# Residue Replacements in a Nanobody against UPF0235 Protein GEU75_07480

The target is UPF0235 protein GEU75_07480, from the Terrabacteria group; the UPF label marks a family of uncharacterized proteins. The binder is a nanobody, a single antibody domain that recognizes its target mainly through three loops, CDR1 to CDR3. Every structure and every binding effect described here is computed, and none has been measured.

Target sequence: MEELVSLSVRVTPRSSRDEVVGWRDDLLLVRLRAAPVEGQANEALRRLVAKKLGVAVSDVGIAGGATSRTKRLRIRGLETEAVRARLGR

Starting nanobody sequence: EVQLVESGGGLVQAGDSLRLSCTASGRTSSILAVAWFRQAPGKEREFVSVIDWALGVGDYADSVRGRFSISADSAKNTVYLQMNSLKPEDTAVYYCAVPKSSSRYVSLNPKSFKHWGQGTQVTVSS

Predicted complex (target, then binder):
């Protein structure tokens, strides 16, 4: 059975760079250059997280909160420990 | 420890809606996420939805996305699953559970969950 991991993320848009800041109390903090308009931030988020994890963009889904700074991500193909470690500093 | 009780199931026709409730009691301050799973006869439990208790943000199985909505009422220690546009394929016993880990990031595998409720039957006739 393929591993699916669900996690919460807080996005700060309109930042100077795209960056996975790290974890705060199991909440992933991410900065994005993109404005929160028409899914641009969501696509930037998916690409950034996929790159950090070493998975395909299709393996990172916006599972909830698409129009909110607080979102739920779904990650396919990695165990929870790997996701935690790779997204940390 | 934590005890979870599901309610709100019933017999409905295709296209109908139901709202399930999952009420927590005991040491509820340790709950960071609550999930719904379901099990149809002869099948394994499958993930339906999960909500971050404090943030109110949820995740959904692809088969229910857009039809089901998960929410929480912290004052009542209750999580709701609003099920709209029900299909015969949604027929199952619905269970709520909490992750074994004390974290907001969770594996969606049933083995990663504990404190399963007794379940509530949902039957959708065509």
């Amino acid at each position: 059975m393929e591993e699916l991991v669900s996690l919460s993320v807080r996005v700060t848009p309109r930042s100077s760079r795209d960056e996975v800041v790290g974890w705060r109390d199991d909440l992933l903090l991410v900065r994005l250059r993109a404005a929160p308009v028409e899914g641009q931030a969501n696509e930037a988020l998916r690409r950034l997280v996929a790159k950090k994890l070493g998975v395909a963009v299709s393996d990172v889904g916006i599972a909830g909160g698409a129009t909110s700074r607080t979102k739920r991500l779904r990650i396919r193909g990695l165990e929870t420990e790997a996701v935690r470690a790779r997204l940390g500093r | 420890e934590v005890q979870l009780v599901e309610s709100g199931g019933g017999l409905v026709q295709a296209g109908d809606s139901l709202r399930l409730s999952c009420t927590a009691s005991g040491r509820t301050s340790s709950i960071l996420a609550v999930a719904w799973f379901r099990q149809a006869p002869g099948k394994e439990r499958e993930f339906v939805s999960v909500i971050d208790w404090a943030l109110g943000v949820g995740d959904y199985a692809d088969s229910v996305r857009g039809r089901f909505s998960i929410s929480a009422d912290s004052a009542k220690n209750t999580v709701y699953l609003q099920m709209n546009s029900l299909k015969p394929e949604d027929t199952a016993v619905y269970y709520c559970a909490v992750p074994k880990s004390s974290s907001r990031y969770v594996s969606l595998n049933p083995k990663s969950f504990k404190h399963w409720g007794q379940g509530t039957q949902v039957t959708v006739s065509s």

Residues are numbered sequentially along each chain. The site on the target is built mostly from strands. One strand offers Leu4 to Ser8, and another offers the basic residues Arg72 and Arg74. A loop holding the acidic pair Asp25 and Asp26 lies at one side, with the helical residues Thr80 and Arg84 nearby. In the starting model, CDR2 of the binder faces the basic strand, while CDR3 runs along Leu4 and Ser6 and reaches the acidic loop. Each candidate below is compared with the parent sequence, the best design up to that point.

1. The first candidate carries Asp59Tyr, in CDR2. In the parent sequence, binder Asp59 hydrogen-bonds to target Ser6, forms a salt bridge with Arg74, and lies against Ala63 and Arg72. The Asp59Tyr variant is predicted to bind less strongly, and the parent sequence stands. Its modelled pose is too uncertain to assign new contacts. A likely reason is that tyrosine has no negative charge to offer Arg74.

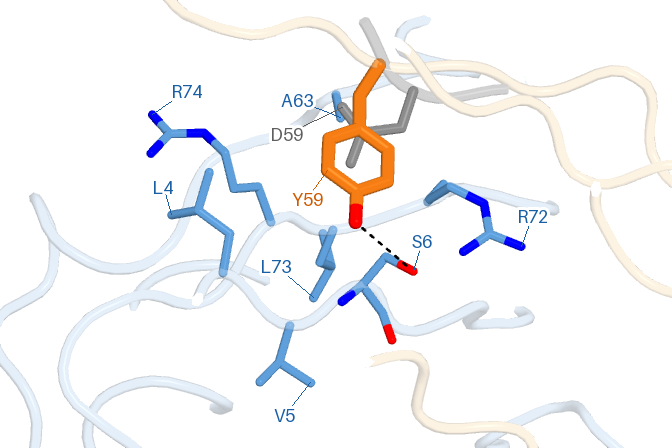
Asp59Tyr near target residues Ser6, Ala63, Arg72 and Arg74, with the old side chain gray, the new one orange and the target blue. In every panel, a dashed line is a polar contact in that particular model; some don't hold up in repeat predictions, and the text doesn't count them.

2. This candidate combines Asp52Asn in CDR2 with Leu108Ile in CDR3. Binder Asp52 hydrogen-bonds to Ser8 and pairs with Arg72; Leu108 exchanges backbone hydrogen bonds with Leu4 and rests on Leu4, Ser6 and Arg74. The double mutant should, by prediction, bind the target less avidly than the parent sequence, which is kept. No reliable contacts can be read for either new residue. Loss of the charge at position 52 may contribute, but the two effects cannot be separated.

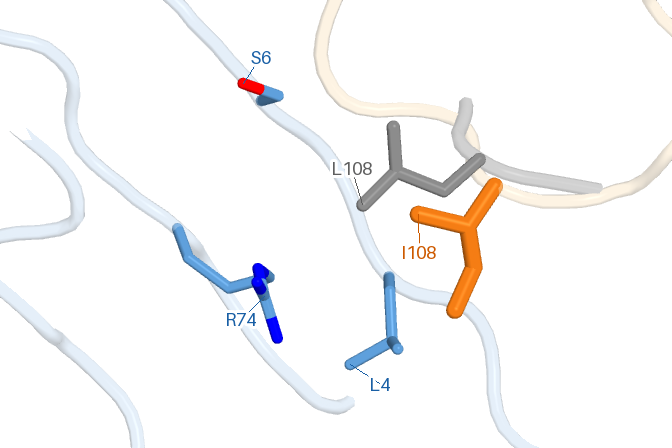
Leu108Ile, laid onto the earlier design's pose, beside target residues Leu4, Ser6 and Arg74.

3. Two neighbors in CDR3 change together here: Ser107Tyr and Leu108Trp. Binder Ser107 hydrogen-bonds to target Glu3, and Leu108 has the strand contacts already described. Entry note: this variant is predicted to bind the target less tightly than the parent sequence, which remains in place. The model does not settle where the new side chains go. Two large aromatic groups may be hard to fit where small and medium ones sat, though neither replacement can be blamed alone.

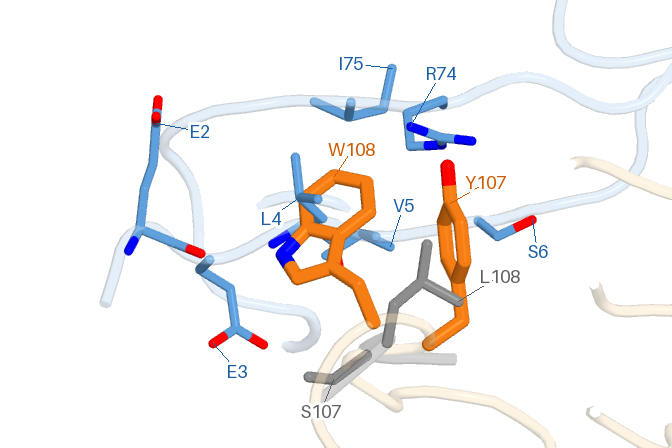
Ser107Tyr and Leu108Trp, laid onto the earlier design's pose, near target residues Glu3, Leu4, Ser6 and Arg74.

4. The candidate is Asn109Ile, farther along CDR3. Binder Asn109 makes only a marginal contact with target Met1. Once Asn109Ile is made, the interaction with the target is predicted to be undermined, and the parent sequence is retained. The variant's contacts cannot be assigned with confidence. So slight an original contact does not explain the result.

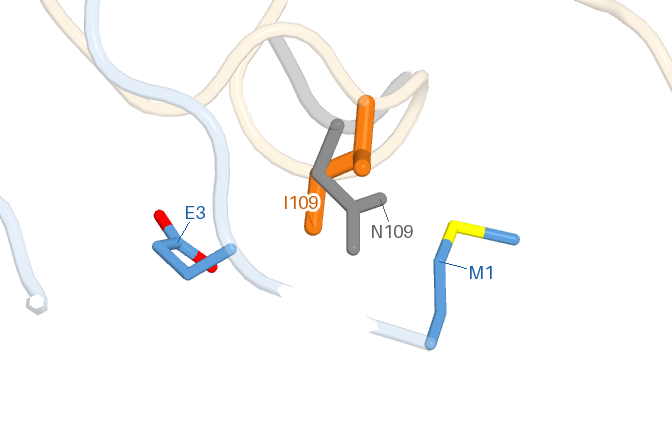
Asn109Ile, laid onto the earlier design's pose, with target residues Met1 and Glu3.

5. Gly58Lys places a long, positively charged side chain in CDR2. Binder Gly58 lies lightly against target Ala63, Gly64 and Arg72. This candidate is predicted to be looser than the parent sequence, which is unchanged. Its new contacts remain unresolved. Lysine would bring positive charge toward Arg72, which is also positive, so repulsion is a plausible cause.

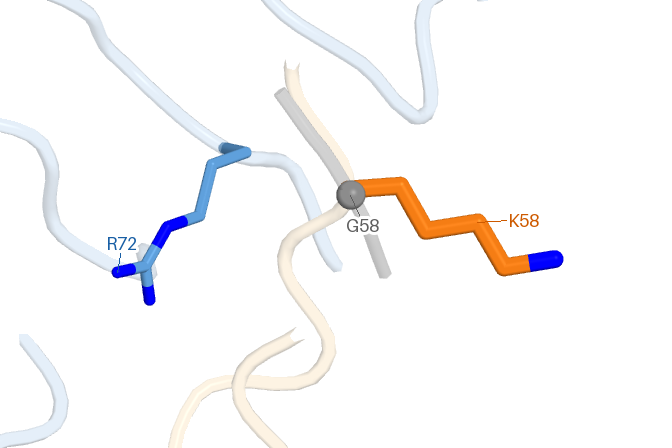
Gly58Lys, laid onto the earlier design's pose, beside target residue Arg72.

6. Ser107Ala alters CDR3 by removing one hydroxyl group. Binder Ser107 hydrogen-bonds to target Glu3. The short version for Ser107Ala: worse binding is predicted, so the parent sequence stays. No dependable pose is available for the variant. Alanine's side chain cannot hydrogen-bond, and the loss of the link to Glu3 may be responsible.

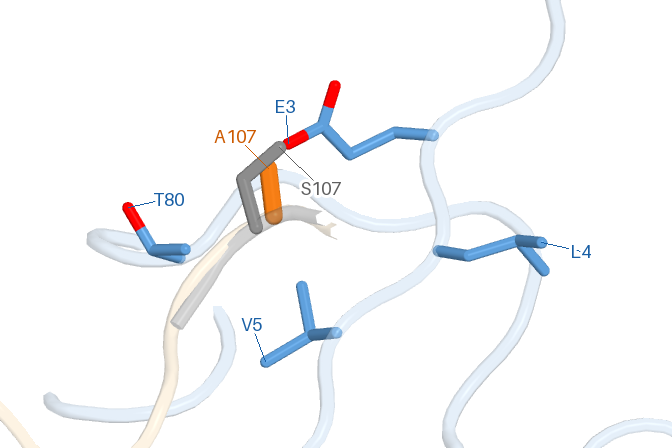
Ser107Ala, laid onto the earlier design's pose, near target residues Glu3, Leu4, Val5 and Thr80.

7. Val34Met is a replacement in CDR1. Binder Val34 has no steady contact with the target. The Val34Met variant is predicted to bind more strongly, and Met34 is carried forward in a new parent sequence. The methionine makes no steady target contact either, so the contacts do not explain the predicted gain.

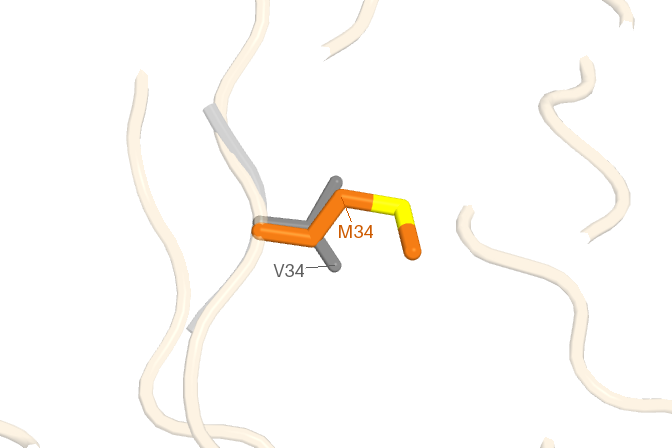
Val34Met in the binder, with no target residue close enough to be drawn.

8. Leu32Lys and Ala33Val enter CDR1 together. Neither binder Leu32 nor Ala33 has a steady contact with the target. The double mutant should, by prediction, bind the target more avidly than the parent sequence, so Lys32 and Val33 join Met34. In the model, Lys32 comes lightly near target Asp26, and Val33 lightly near Arg72. Lysine's positive charge may suit an acidic loop, but the two replacements were not tested separately.

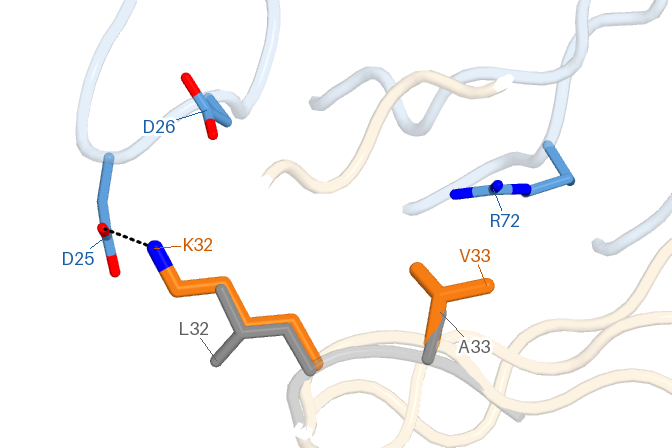
Leu32Lys and Ala33Val near target residues Asp25, Asp26 and Arg72.

9. Arg104Ile changes a central residue of CDR3. In the current parent sequence, the side chain of binder Arg104 hydrogen-bonds to the backbone of target Asp25 and lies on Asp26, while its own backbone hydrogen-bonds to Arg72. Entry note: Arg104Ile is predicted to bind the target far less tightly than the parent sequence, which is kept. The variant's pose is not trustworthy. A likely reason is that isoleucine lacks the positive charge that suits this acidic loop.

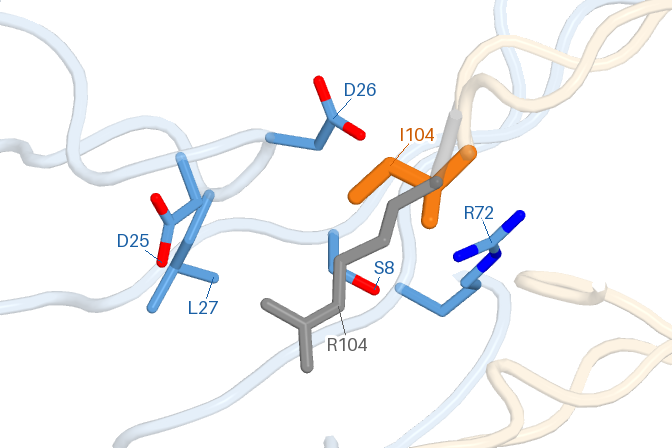
Arg104Ile with target residues Asp25, Asp26, Leu27 and Arg72.

10. Gly58Arg and Arg104Asn are combined across CDR2 and CDR3. Binder Gly58 lightly meets Ala63, Gly64 and Arg72, while Arg104 holds the acidic loop as before. Once both are made, the interaction is predicted to be severely undermined, and the parent sequence stands. Where the new residues settle is unclear. Positive charge is added near Arg72 and removed near Asp25 and Asp26, either of which could hurt; the pair does not show which matters more.

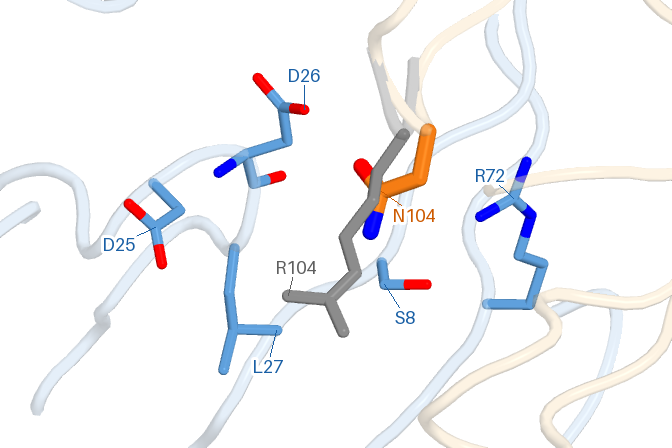
Arg104Asn with target residues Asp25, Asp26, Leu27 and Arg72.

11. Trp53Leu exchanges a large aromatic side chain in CDR2 for a smaller aliphatic one. Binder Trp53 has no steady contact with the target. This candidate is predicted to be tighter than the parent sequence, and Leu53 is carried forward. Leucine makes no steady target contact either, so the interface offers no explanation.

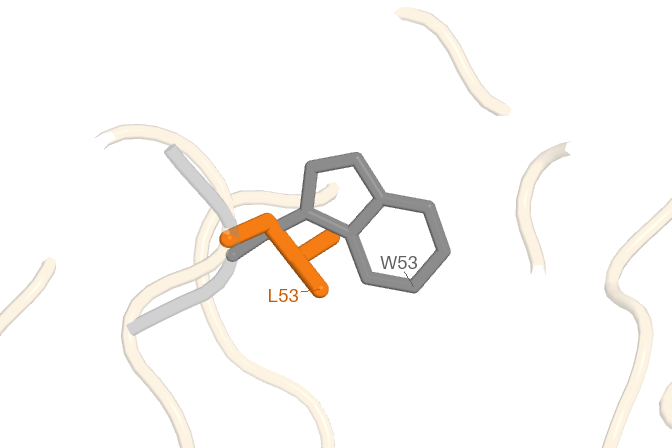
Trp53Leu in the binder, with no target residue close enough to be drawn.

12. Val106Ser lies in CDR3. Binder Val106 exchanges backbone hydrogen bonds with target Ser6. The short version for Val106Ser: much worse binding is predicted, with the parent sequence retained. The variant has no dependable pose. Serine also has a backbone able to form such bonds, so the listed contact alone does not account for the loss.

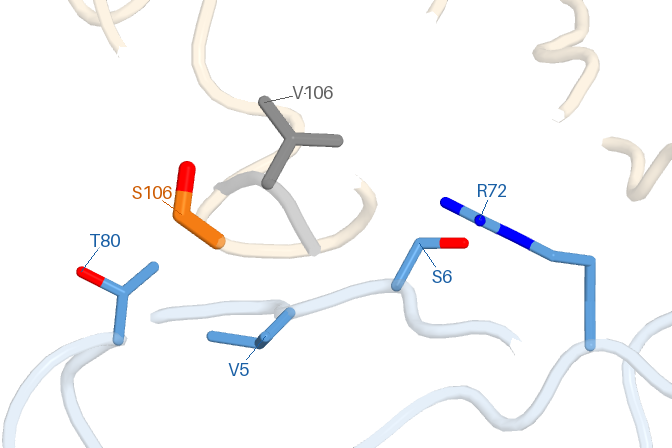
Val106Ser, laid onto the earlier design's pose, near target residues Val5, Ser6, Arg72 and Thr80.

13. Asp59Trp returns to the CDR2 aspartate, which hydrogen-bonds to Ser6, pairs with Arg74 and touches Ala63 and Arg72. The Asp59Trp variant is predicted to bind much less strongly, so the parent sequence remains. Here the pose is readable: Trp59 lies over target Gly61, Ile62, Ala63 and Arg74. Binder Tyr60 and Asp62 lose their links to Arg74, and Arg65 loses its hydrogen bond to the backbone of Ala63. The added surface contact apparently does not repay the lost charge pairing and hydrogen bonds.

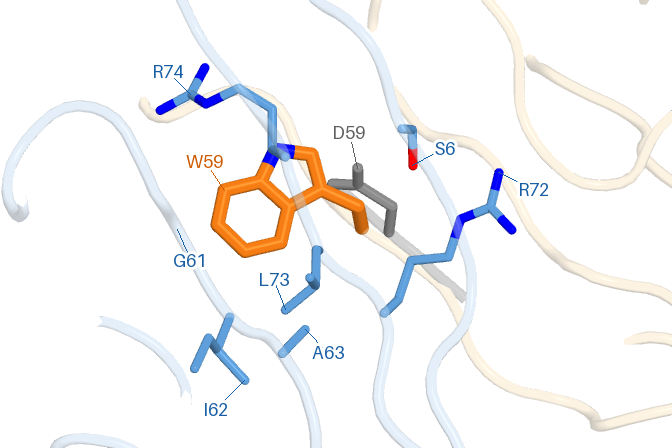
Asp59Trp near target residues Ser6, Gly61, Ile62, Ala63, Arg72 and Arg74.

14. Leu108Phe changes CDR3 position 108 alone. Binder Leu108 shares backbone hydrogen bonds with target Leu4 and rests on Leu4 and Ser6. The Leu108Phe mutant should, by prediction, bind the target far less avidly than the parent sequence, which is unchanged. Phe108 keeps all of those contacts, but binder Asp59 loses its hydrogen bond to Ser6 and its contact with Arg72, and Arg65 no longer rests on Ala63. The bulkier ring may disturb its surroundings.

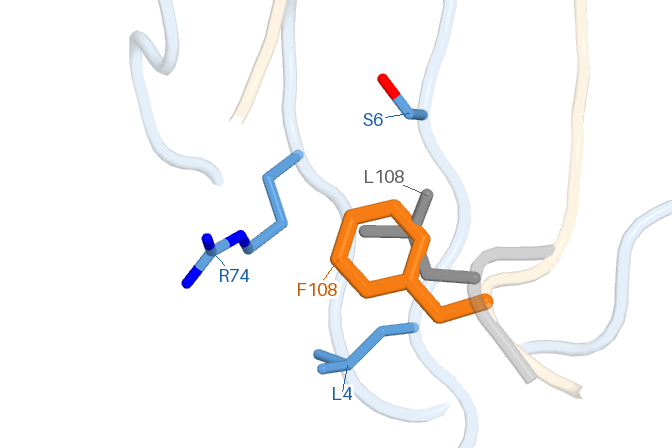
Leu108Phe with target residues Leu4, Ser6 and Arg74.

15. Val50Tyr accompanies Asp59Trp in CDR2. Binder Val50 only grazes target Ser6 and Arg72, whereas Asp59 makes the polar contacts described above. Entry note: the double variant is predicted to bind the target far less tightly than the parent sequence, which stays. No firm contacts can be given. Losing the charge of Asp59 is again a likely contributor; the share due to Tyr50 is unknown.

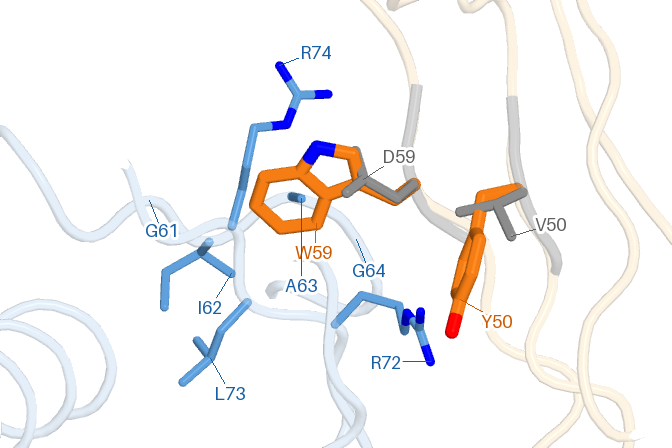
Val50Tyr and Asp59Trp, laid onto the earlier design's pose, near target residues Ile62, Ala63, Arg72 and Arg74.

16. Arg104Ser shortens the CDR3 arginine. In the current parent sequence, binder Arg104 also forms a salt bridge with Asp25, beyond its earlier contacts with Asp25, Asp26 and Arg72. Once Arg104Ser is made, the interaction with the target is predicted to be undermined, and the parent sequence is kept. Ser104 retains the backbone bond to Arg72 and adds one to Asp26. Lys32 now pairs with Asp26 and Tyr105 meets Arg89, but binder Asp62 loses its salt bridge with Arg74. The new contacts seem not to offset the loss of arginine's charge.

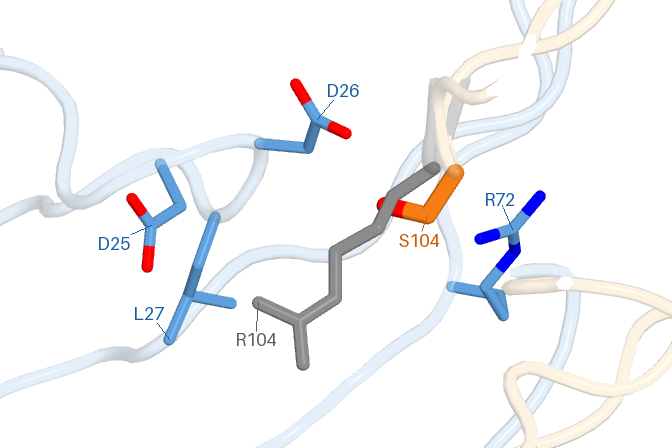
Arg104Ser with target residues Asp25, Asp26, Leu27 and Arg72.

The best design overall carries Leu32Lys, Ala33Val, Val34Met and Trp53Leu, and is predicted to bind far better than the starting nanobody. In its model, Lys32 forms a salt bridge with target Asp25.

Final nanobody sequence: EVQLVESGGGLVQAGDSLRLSCTASGRTSSIKVMAWFRQAPGKEREFVSVIDLALGVGDYADSVRGRFSISADSAKNTVYLQMNSLKPEDTAVYYCAVPKSSSRYVSLNPKSFKHWGQGTQVTVSS

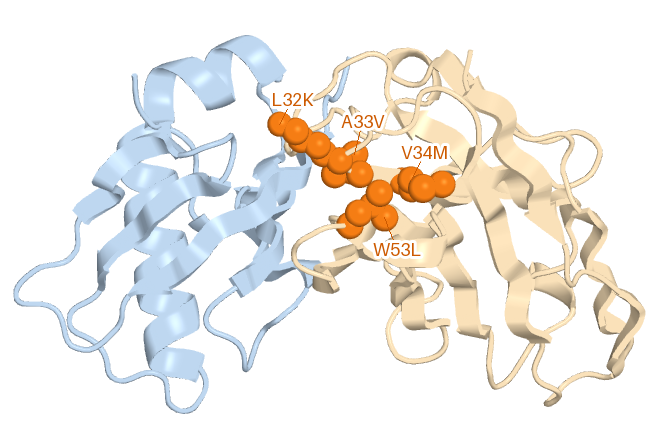
The whole final complex, with the target pale blue, the binder pale orange and the side chains that differ from the start shown as orange spheres.

What this target wants, as far as the predictions show, is matched charge at two places. Against the basic strand, they favor an acidic side chain at binder position 59: tyrosine and tryptophan both fare worse. Asp52 appears to play a similar part beside Arg72, though its only replacement came with another. Against the acidic loop, they favor arginine at 104, since isoleucine and serine are each predicted to weaken the design alone, and asparagine does so in combination. Lys32 fits the same pattern, but its benefit is not separated from that of Val33.

Along the Leu4 to Ser6 strand, the predictions favor keeping Ser107, Leu108 and Val106. Alanine at 107 and phenylalanine at 108 are each unfavorable alone, and serine at 106 is strongly so. Asn109 also looks better left in place, for reasons the contacts do not reveal. At position 58, glycine is preferred; lysine is unfavorable there, and arginine was tried only alongside a second change. The main things to avoid are positive charge near Arg72, loss of charge at 59 or 104, and aromatic bulk at 59 or 108. Finally, Met34 and Leu53 are favored without touching the target, a reminder that visible contacts do not explain every predicted gain.